# Shaping a minibinder against 8-oxo-dGTP diphosphatase

The starting design is a helical minibinder of 63 residues that rests its first helix, third helix and C-terminal tail against 8-oxo-dGTP diphosphatase from the Terrabacteria group. All structures and outcomes here are computed predictions, and real binding may differ.

Starting design: SEEEERILRALHRLPPILANQGQSEFIESLLSQGLSLEEILEKAKEKVKRFEEEHGIDPKDRR

Target: MTVEHRVAAAVLVRDSHVLLCHRRADRAWYPDVWDFPGGHVEDGETVVDTVRRECREELGIAAAAAHRELARWVEADEDITFVQLLRWDGTPRNLAPEEHDDVRWFALAEAVDLTLPDPRYPGLLRRVLPAE

The predicted pose of the binder on its target:
Amino acid sequence: MTVEHRVAAAVLVRDSHVLLCHRRADRAWYPDVWDFPGGHVEDGETVVDTVRRECREELGIAAAAAHRELARWVEADEDITFVQLLRWDGTPRNLAPEEHDDVRWFALAEAVDLTLPDPRYPGLLRRVLPAE
Amino acid sequence: SEEEERILRALHRLPPILANQGQSEFIESLLSQGLSLEEILEKAKEKVKRFEEEHGIDPKDRR
Repeated sequence: MTVEHRVAAAVLVRDSHVLLCHRRADRAWYPDVWDFPGGHVEDGETVVDTVRRECREELGIAAAAAHRELARWVEADEDITFVQLLRWDGTPRNLAPEEHDDVRWFALAEAVDLTLPDPRYPGLLRRVLPAE
Repeated sequence: SEEEERILRALHRLPPILANQGQSEFIESLLSQGLSLEEILEKAKEKVKRFEEEHGIDPKDRR
């Protein structure tokens, strides 16, 4: 069985909040859910390269290389790595309105009640956010 | 098993537009024909590929 999609997702945490992007309802894949910014790993990129590029393109921020790999889920249809970026310059804003219709910071209690792409997301969120 | 669970999760992630007329009906029909979950996943991948080609969707738009 061949995994066709290698994806990296950026986890940004500041002031006990995580940044999520709301995928437009007209997307063919994962429509109408809150997800991390990110995208496909391109030829010659590490997962850190990918999330830094995607954060620049989608949010307009310049992330440093300092990071923590949180999880890697290898599924039958995709291989996704979640990378926490520890430091960045700039303020996130929605630079990809064709992909997302909202970009917002969430505390844990709110984030775990969102419509998310996978039932394992709340566990991931609890690893990076305080339980308040 | 873990492999079966991975395949089932992948089948449930299929685009909603491809699930029109019942994604469950698509899967159940193929199961009734005796296909394994792996064979069903491969047929679903073919269906997705055709859908993407017909609508000009870049596979990287997945996420």

From helix 1, binder R9 and R13 reach an acidic patch around target E75 and D77. From helix 3, binder V48 and E52 meet target W29. In the tail, binder R62 forms salt bridges with target D77 and E78, and binder R63 with target D35 and E78. Each trial mutates the working design, meaning the best design so far.

## Trial 1

Binder R6 hydrogen-bonds to the target's V74 backbone, while binder I17 has no steady contact. Besides its salt bridges, R62 lies against target H5, W29 and D77. Could R6Q/I17F/R62M give the binder a tighter hold?

No, the predicted hold is looser. The variant cannot be placed reliably on the target, so no new contacts reveal which mutation is responsible.

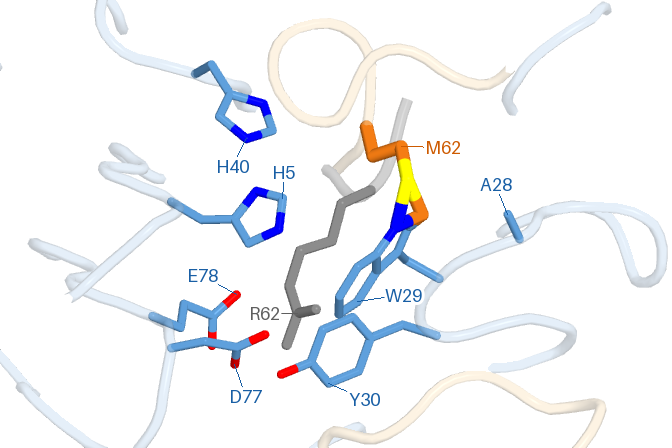
R62M near target H5, W29, D77 and E78, with the old side chain gray, the new one orange and target residues blue. The close-ups each come from a single predicted structure, whose polar contacts are dashed; the text goes by what most predictions agree on, which may be fewer bonds.

## Trial 2

In helix 1, binder E3 has no steady partner, whereas R13 touches target Y30 and forms salt bridges with target E75, D77 and D118. Does E3G/R13K undermine what the working design does well?

Yes, it undermines predicted binding and leaves the pose uncertain. Lysine keeps the charge but may not span several carboxylates as arginine's broad guanidinium group can. Glycine could also fray the helix.

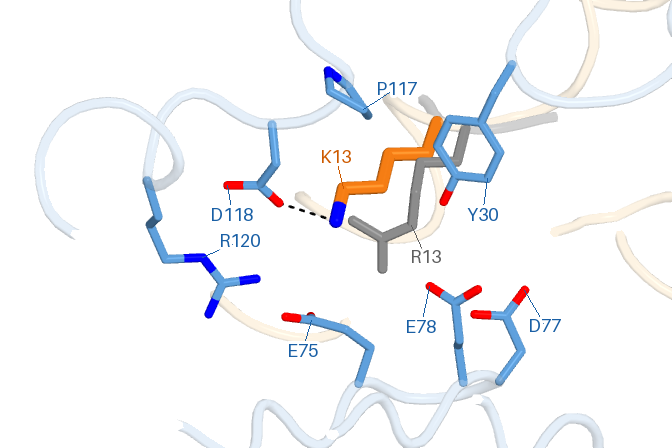
R13K with target Y30, E75, D77 and D118.

## Trial 3

Binder R6 bonds to the target's V74 backbone, and binder R62 pairs with target D77 and E78. In what direction, if any, would R6L/R62I move binding?

Downward, by prediction, with no dependable pose. Neither new side chain can form hydrogen bonds or salt bridges, which may cost the helix, the tail or both.

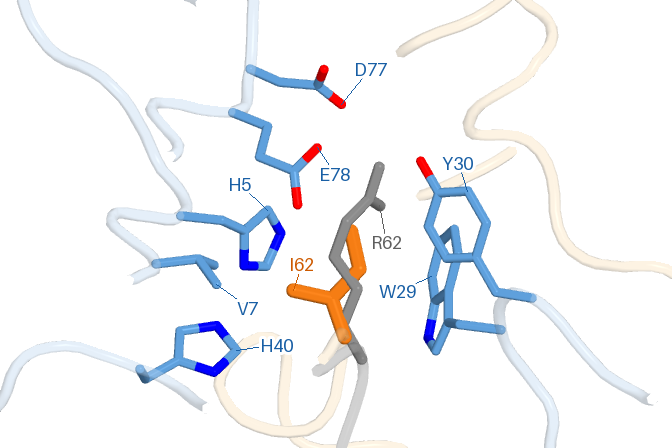
R62I among target H5, W29, D77 and E78.

## Trial 4

Binder E3 makes no lasting contact, while R62 rests against the rings of target H5 and W29. Could E3T/R62L tighten the hold?

No, the modelled hold loosens and the placement is unclear. Leucine may not repay the lost salt bridges, and threonine is a poorer helix former than glutamate.

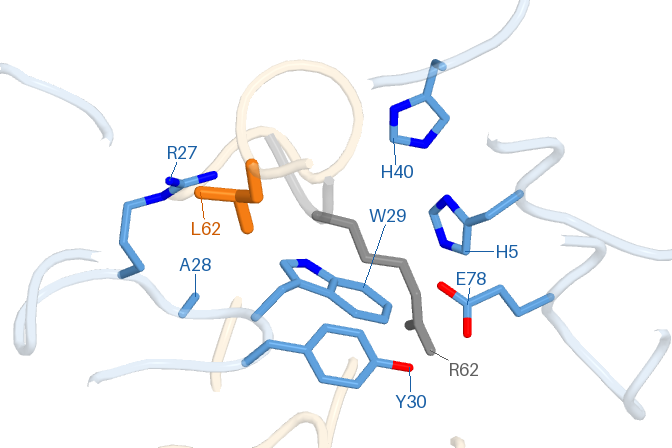
R62L beside target H5, W29, Y30 and E78.

## Trial 5

In the binder's tail, the backbones of D61 and R62 hydrogen-bond to target R27 and R23, respectively. Does D61F/R62N undermine the working design?

Yes, binding is expected to suffer, and no trustworthy pose emerges. Backbone bonds can survive a mutation in principle, so losing the two charges or reshaping the tail may be the difficulty.

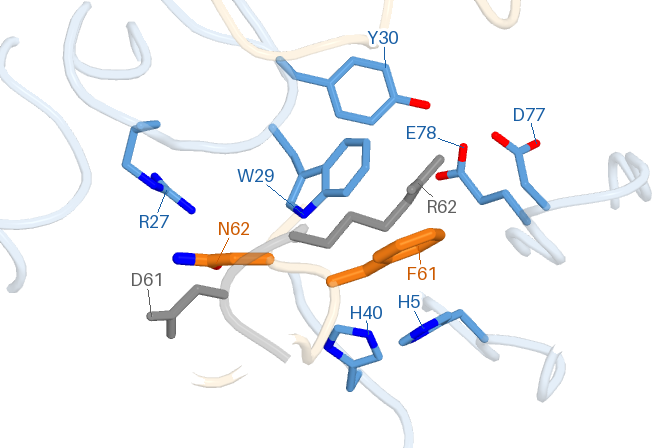
D61F/R62N with target R27, W29, D77 and E78.

## Trial 6

Binder L14, in helix 1, only grazes target W29. Binder R6 holds target V74, and R62 engages target D77 and E78. Which way, if any, would R6Q/L14N/R62M move binding?

Downward in the prediction, without a settled pose. Asparagine may disturb the helix, but its effect cannot be separated from the removal of both arginines.

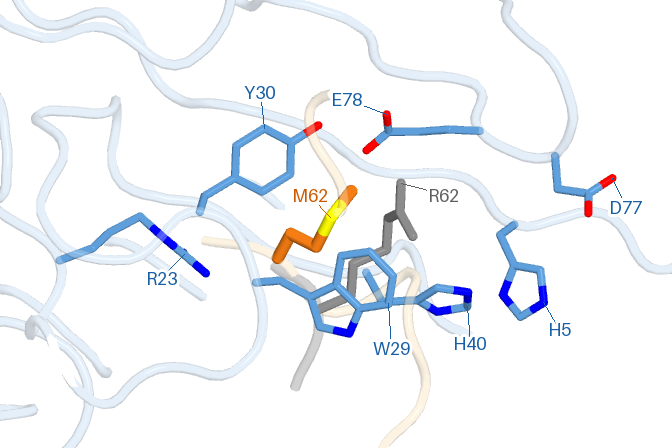
R62M with target H5, R23, W29 and E78.

## Trial 7

Binder R62 and R63 share target E78. R63 also pairs with target D35, lies against V7 and Y30, and hydrogen-bonds to H40 and Y121. Could R62Y/R63K produce a firmer grip?

No, the computed grip is weaker and the pose unreliable. Lysine may fail to reproduce the network around R63, and a rigid tyrosine ring may fit poorly next door.

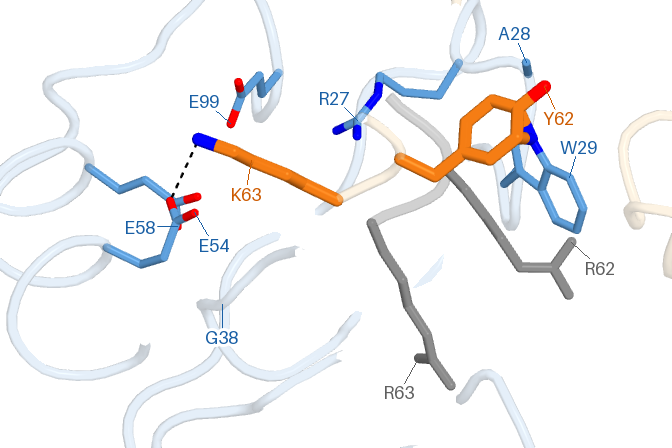
R62Y/R63K with target R27, A28, W29 and G38.

## Trial 8

Binder A10, in helix 1, sits against target D77, which also pairs with binder R62. Does A10L/R62K undermine this arrangement?

Yes, predicted binding falls, with no clear placement. Leucine might crowd target D77, or lysine might be an imperfect substitute despite its charge. The starting sequence remains the working design.

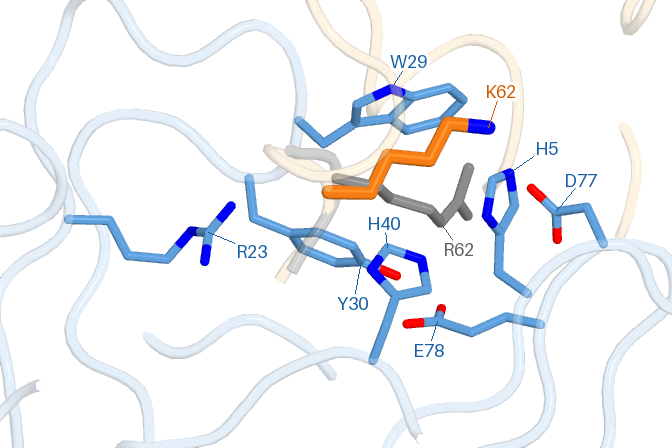
R62K near target H5, W29, D77 and E78.

## Trial 9

Binder P15 touches target A28 and W29. Binder I17 in helix 1 and I40 in helix 3 have no steady target partners. In what direction, if any, would P15L/I17F/I40A move binding?

Upward, by a large predicted margin, and this becomes the working design. F17 now lies against target A28 and W29, while L15 and A40 make no steady contact. Binder R13 gains a salt bridge to target E78, and binder R9 meets target R120.

The phenyl ring plausibly suits the nonpolar surface of alanine and tryptophan. Replacing proline may also let helix 1 sit differently, so the credit belongs to the set.

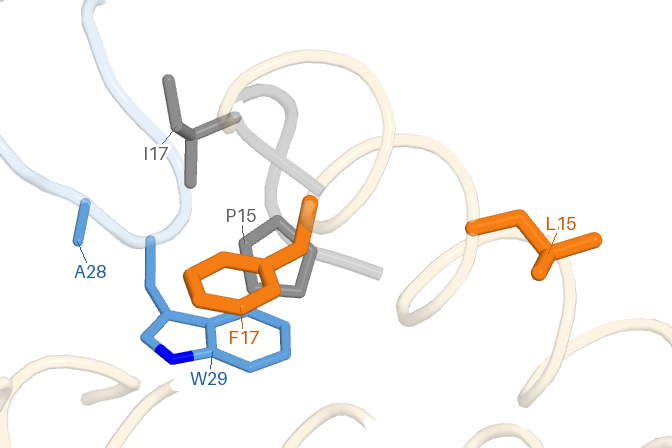
P15L/I17F beside target A28 and W29, with the old binder laid onto the new pose.

## Trial 10

Binder L14 now rests on target W29, and binder K60 touches target H40 and pairs with target E42. Could L14K/K60A give a tighter hold?

No, the predicted hold is far looser, and the pose is in doubt. Lysine puts a charge at a hydrophobic contact, while alanine removes a salt bridge from the tail. Either could be costly.

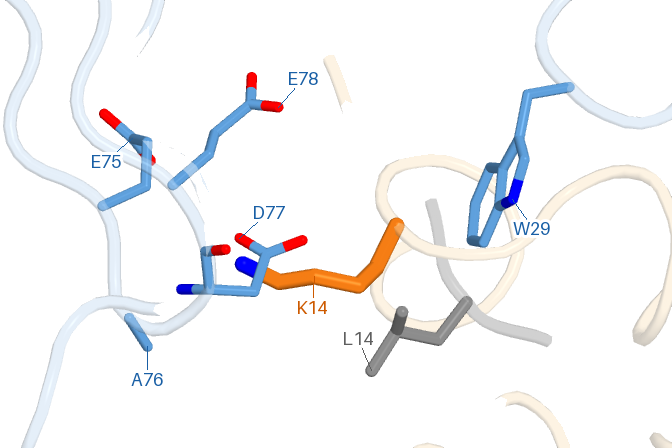
L14K near target W29, D77 and E78, with the variant laid onto the earlier design's pose.

## Trial 11

Binder K49, in helix 3, forms a salt bridge with target E4, as R62 does with target D77 and E78. Does K49E/R62E undermine the working design?

Yes, severely, according to the prediction. There is no reliable pose to inspect, but both reversals put acids where acidic partners lie, making repulsion a likely cause.

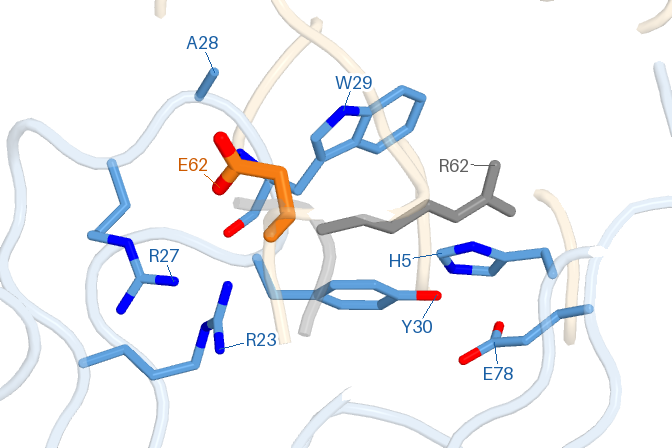
R62E with target H5, R23, W29 and E78.

## Trial 12

Binder E52 hydrogen-bonds to target W29, and binder R62 lies against the same tryptophan. Where, if anywhere, would E52F/R62V take binding?

Steeply downward in the model, with the placement unresolved. Phenylalanine cannot keep glutamate's hydrogen bond, and short, branched valine probably covers less of the target than arginine.

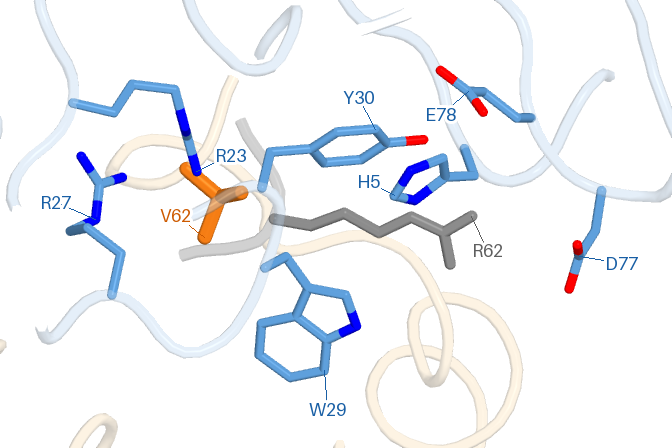
R62V among target H5, W29, D77 and E78.

## Trial 13

Binder K45, in helix 3, hydrogen-bonds to the target's A76 backbone, while P59 in the tail brushes target H5 and H40. Could K45V/P59I strengthen the hold?

No, a much weaker hold is expected, with no convincing pose. Valine gives up the hydrogen bond, and losing proline's rigidity may leave the tail less organized.

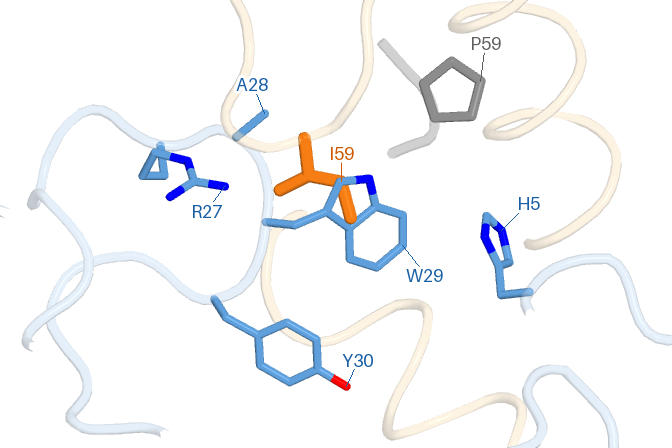
P59I near target H5, R27 and W29, with the variant laid onto the earlier design's pose.

## Trial 14

On helix 3, binder E42 skims target M1, and binder K49 pairs with target E4. Does E42D/K49R undermine what already works?

No, it keeps pace in predicted binding, though it is not carried forward. Neither new residue has a steady contact, and binder D61 loses its bonds to target R27's side chain and W29's backbone. The salt bridge to target E4 therefore appears dispensable.

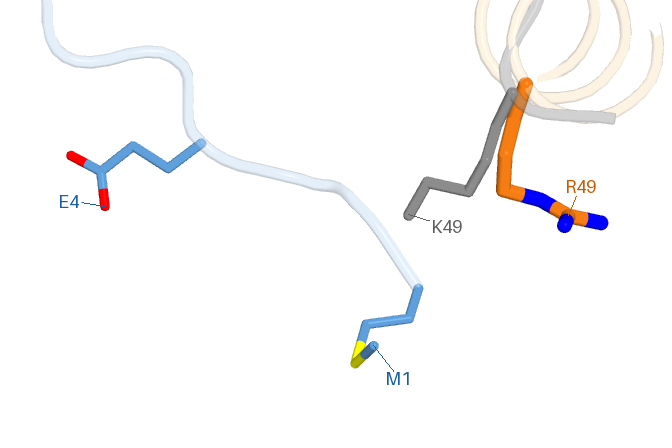
K49R with target M1 and E4.

## Trial 15

Binder H12, in helix 1, has no regular target contact, while F17 covers target A28 and W29. In what direction, if any, would H12L/F17I move binding?

Far downward, by prediction, and the pose becomes uncertain. Restoring isoleucine removes the ring gained in trial 9, which suggests that the ring matters, although H12L could contribute.

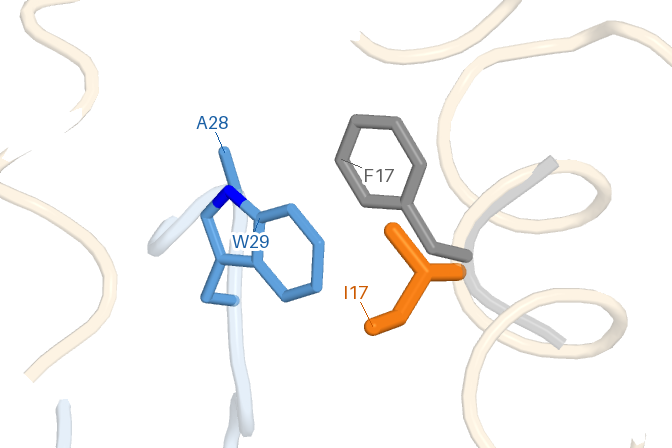
F17I beside target A28 and W29.

## Trial 16

In the working design, binder P16 has no steady contact, and L41 in helix 3 only just reaches target A76. Could P16R/L41F give a tighter hold?

Yes, the modelled hold is tighter, and both mutations join the working design. F41 settles against target A76 and D77, while R16 has no steady partner. Binder A10, Q21 and R62 gain contacts with target A76, A28 and D77, respectively, as binder L14, K45 and R62 lose theirs with target W29, A76 and R23.

The larger ring may fill space beside the target loop, and removing another proline may regularize helix 1.

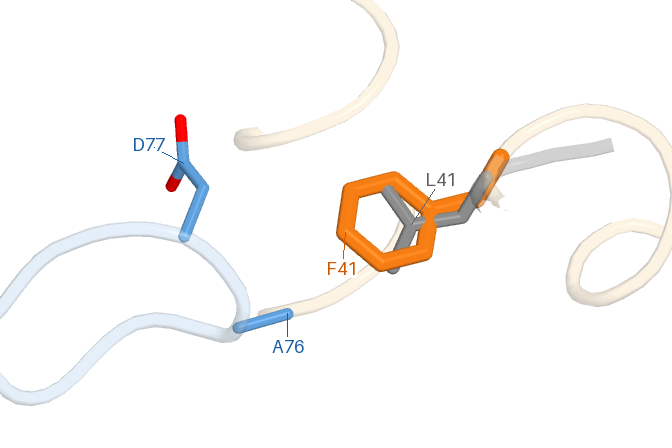
L41F with target A76 and D77.

## Trial 17

Binder R6 bonds to the target's V74 backbone and touches E75. Binder R62 lies against target H5 and W29 and pairs with D77 and E78. Does R6Q/R62M undermine the working design?

No, predicted binding keeps pace, and the working design stays as it is. Q6 retains the V74 bond and adds a backbone-to-backbone hydrogen bond with target A76. M62 gives up the salt bridges but fits against target H5, W29 and E78.

Methionine's long, flexible chain may stand in for arginine's nonpolar stem. The same pair appears in trials 1 and 6, so its tolerance here probably depends on the surrounding sequence.

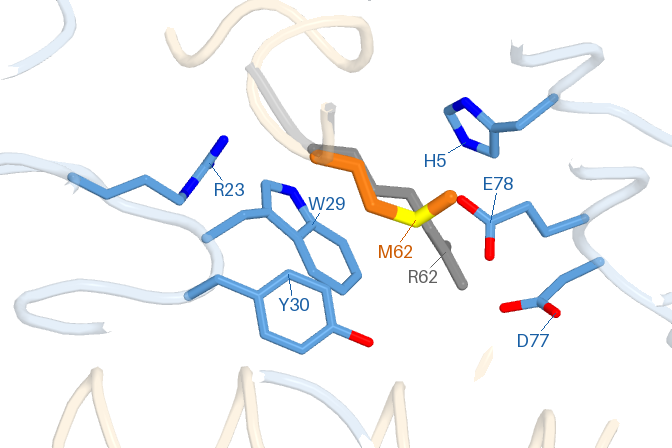
R62M among target H5, W29, D77 and E78.

## Trial 18

Binder Q21, in helix 1, hydrogen-bonds to the target's A28 backbone, and R62 still engages target H5, W29, D77 and E78. Which way, if any, would Q21N/R62M move binding?

Upward in the prediction, and both mutations are kept. N21 preserves the A28 bond, and M62 again lies against target H5, W29 and E78. Binder R6 gains a backbone bond with target A76, and R13 reaches target W29. Binder R9 trades its salt bridge with target E75 for simple contact, and R63 leaves target Y30.

Shorter asparagine may make its bond at less cost in flexibility. However, this variant differs from that of trial 17 at both positions 6 and 21, so Q21N is not isolated.

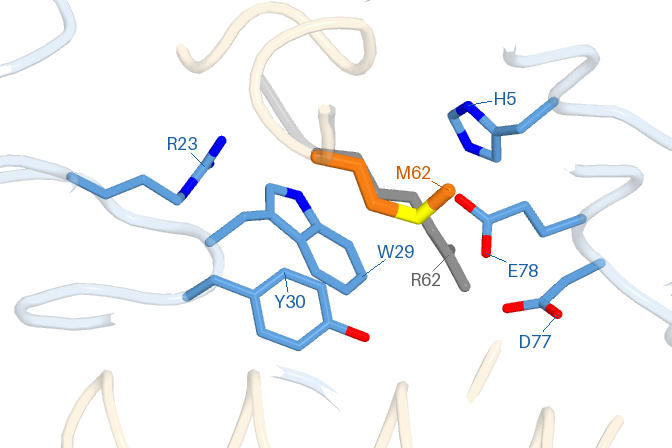
R62M with target H5, R23, W29 and E78.

## What this target wants

The best design carries P15L/P16R/I17F/Q21N/I40A/L41F/R62M. It is predicted to bind far better than the start, with a confidently modelled interface in which binder R16 now touches target Y30 and P117.

Final design: SEEEERILRALHRLLRFLANNGQSEFIESLLSQGLSLEEAFEKAKEKVKRFEEEHGIDPKDMR

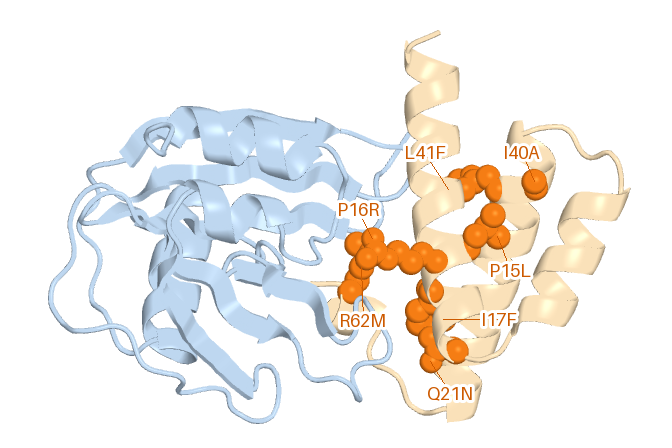
The whole final complex, with the target pale blue, the binder pale orange and side chains that differ from the start as orange spheres.

The predictions favor surrounding target A28 and W29 with nonpolar surface and hydrogen bonds. On the binder, that means an aromatic ring at 17, a hydrophobic side chain at 48, an amide at 21 and a hydrogen-bond acceptor at 52. Along target E75 to E78, they favor binder arginine at 13, a small residue at 10 and an aromatic ring at 41, with helix 1 free of prolines at 15 and 16.

In the binder's tail, they favor D61 beside target R27 and R63 reaching target D35, E78 and Y121. Position 62 appears to suit arginine or, once the helices are better seated, methionine.

The predictions argue against acids facing the target's acidic patch, lysine in place of binder R13 or R63, polar residues at 14, short or branched aliphatic residues at 62, and loss of the tail's proline. Because every trial combines mutations, each preference for a single position remains an inference.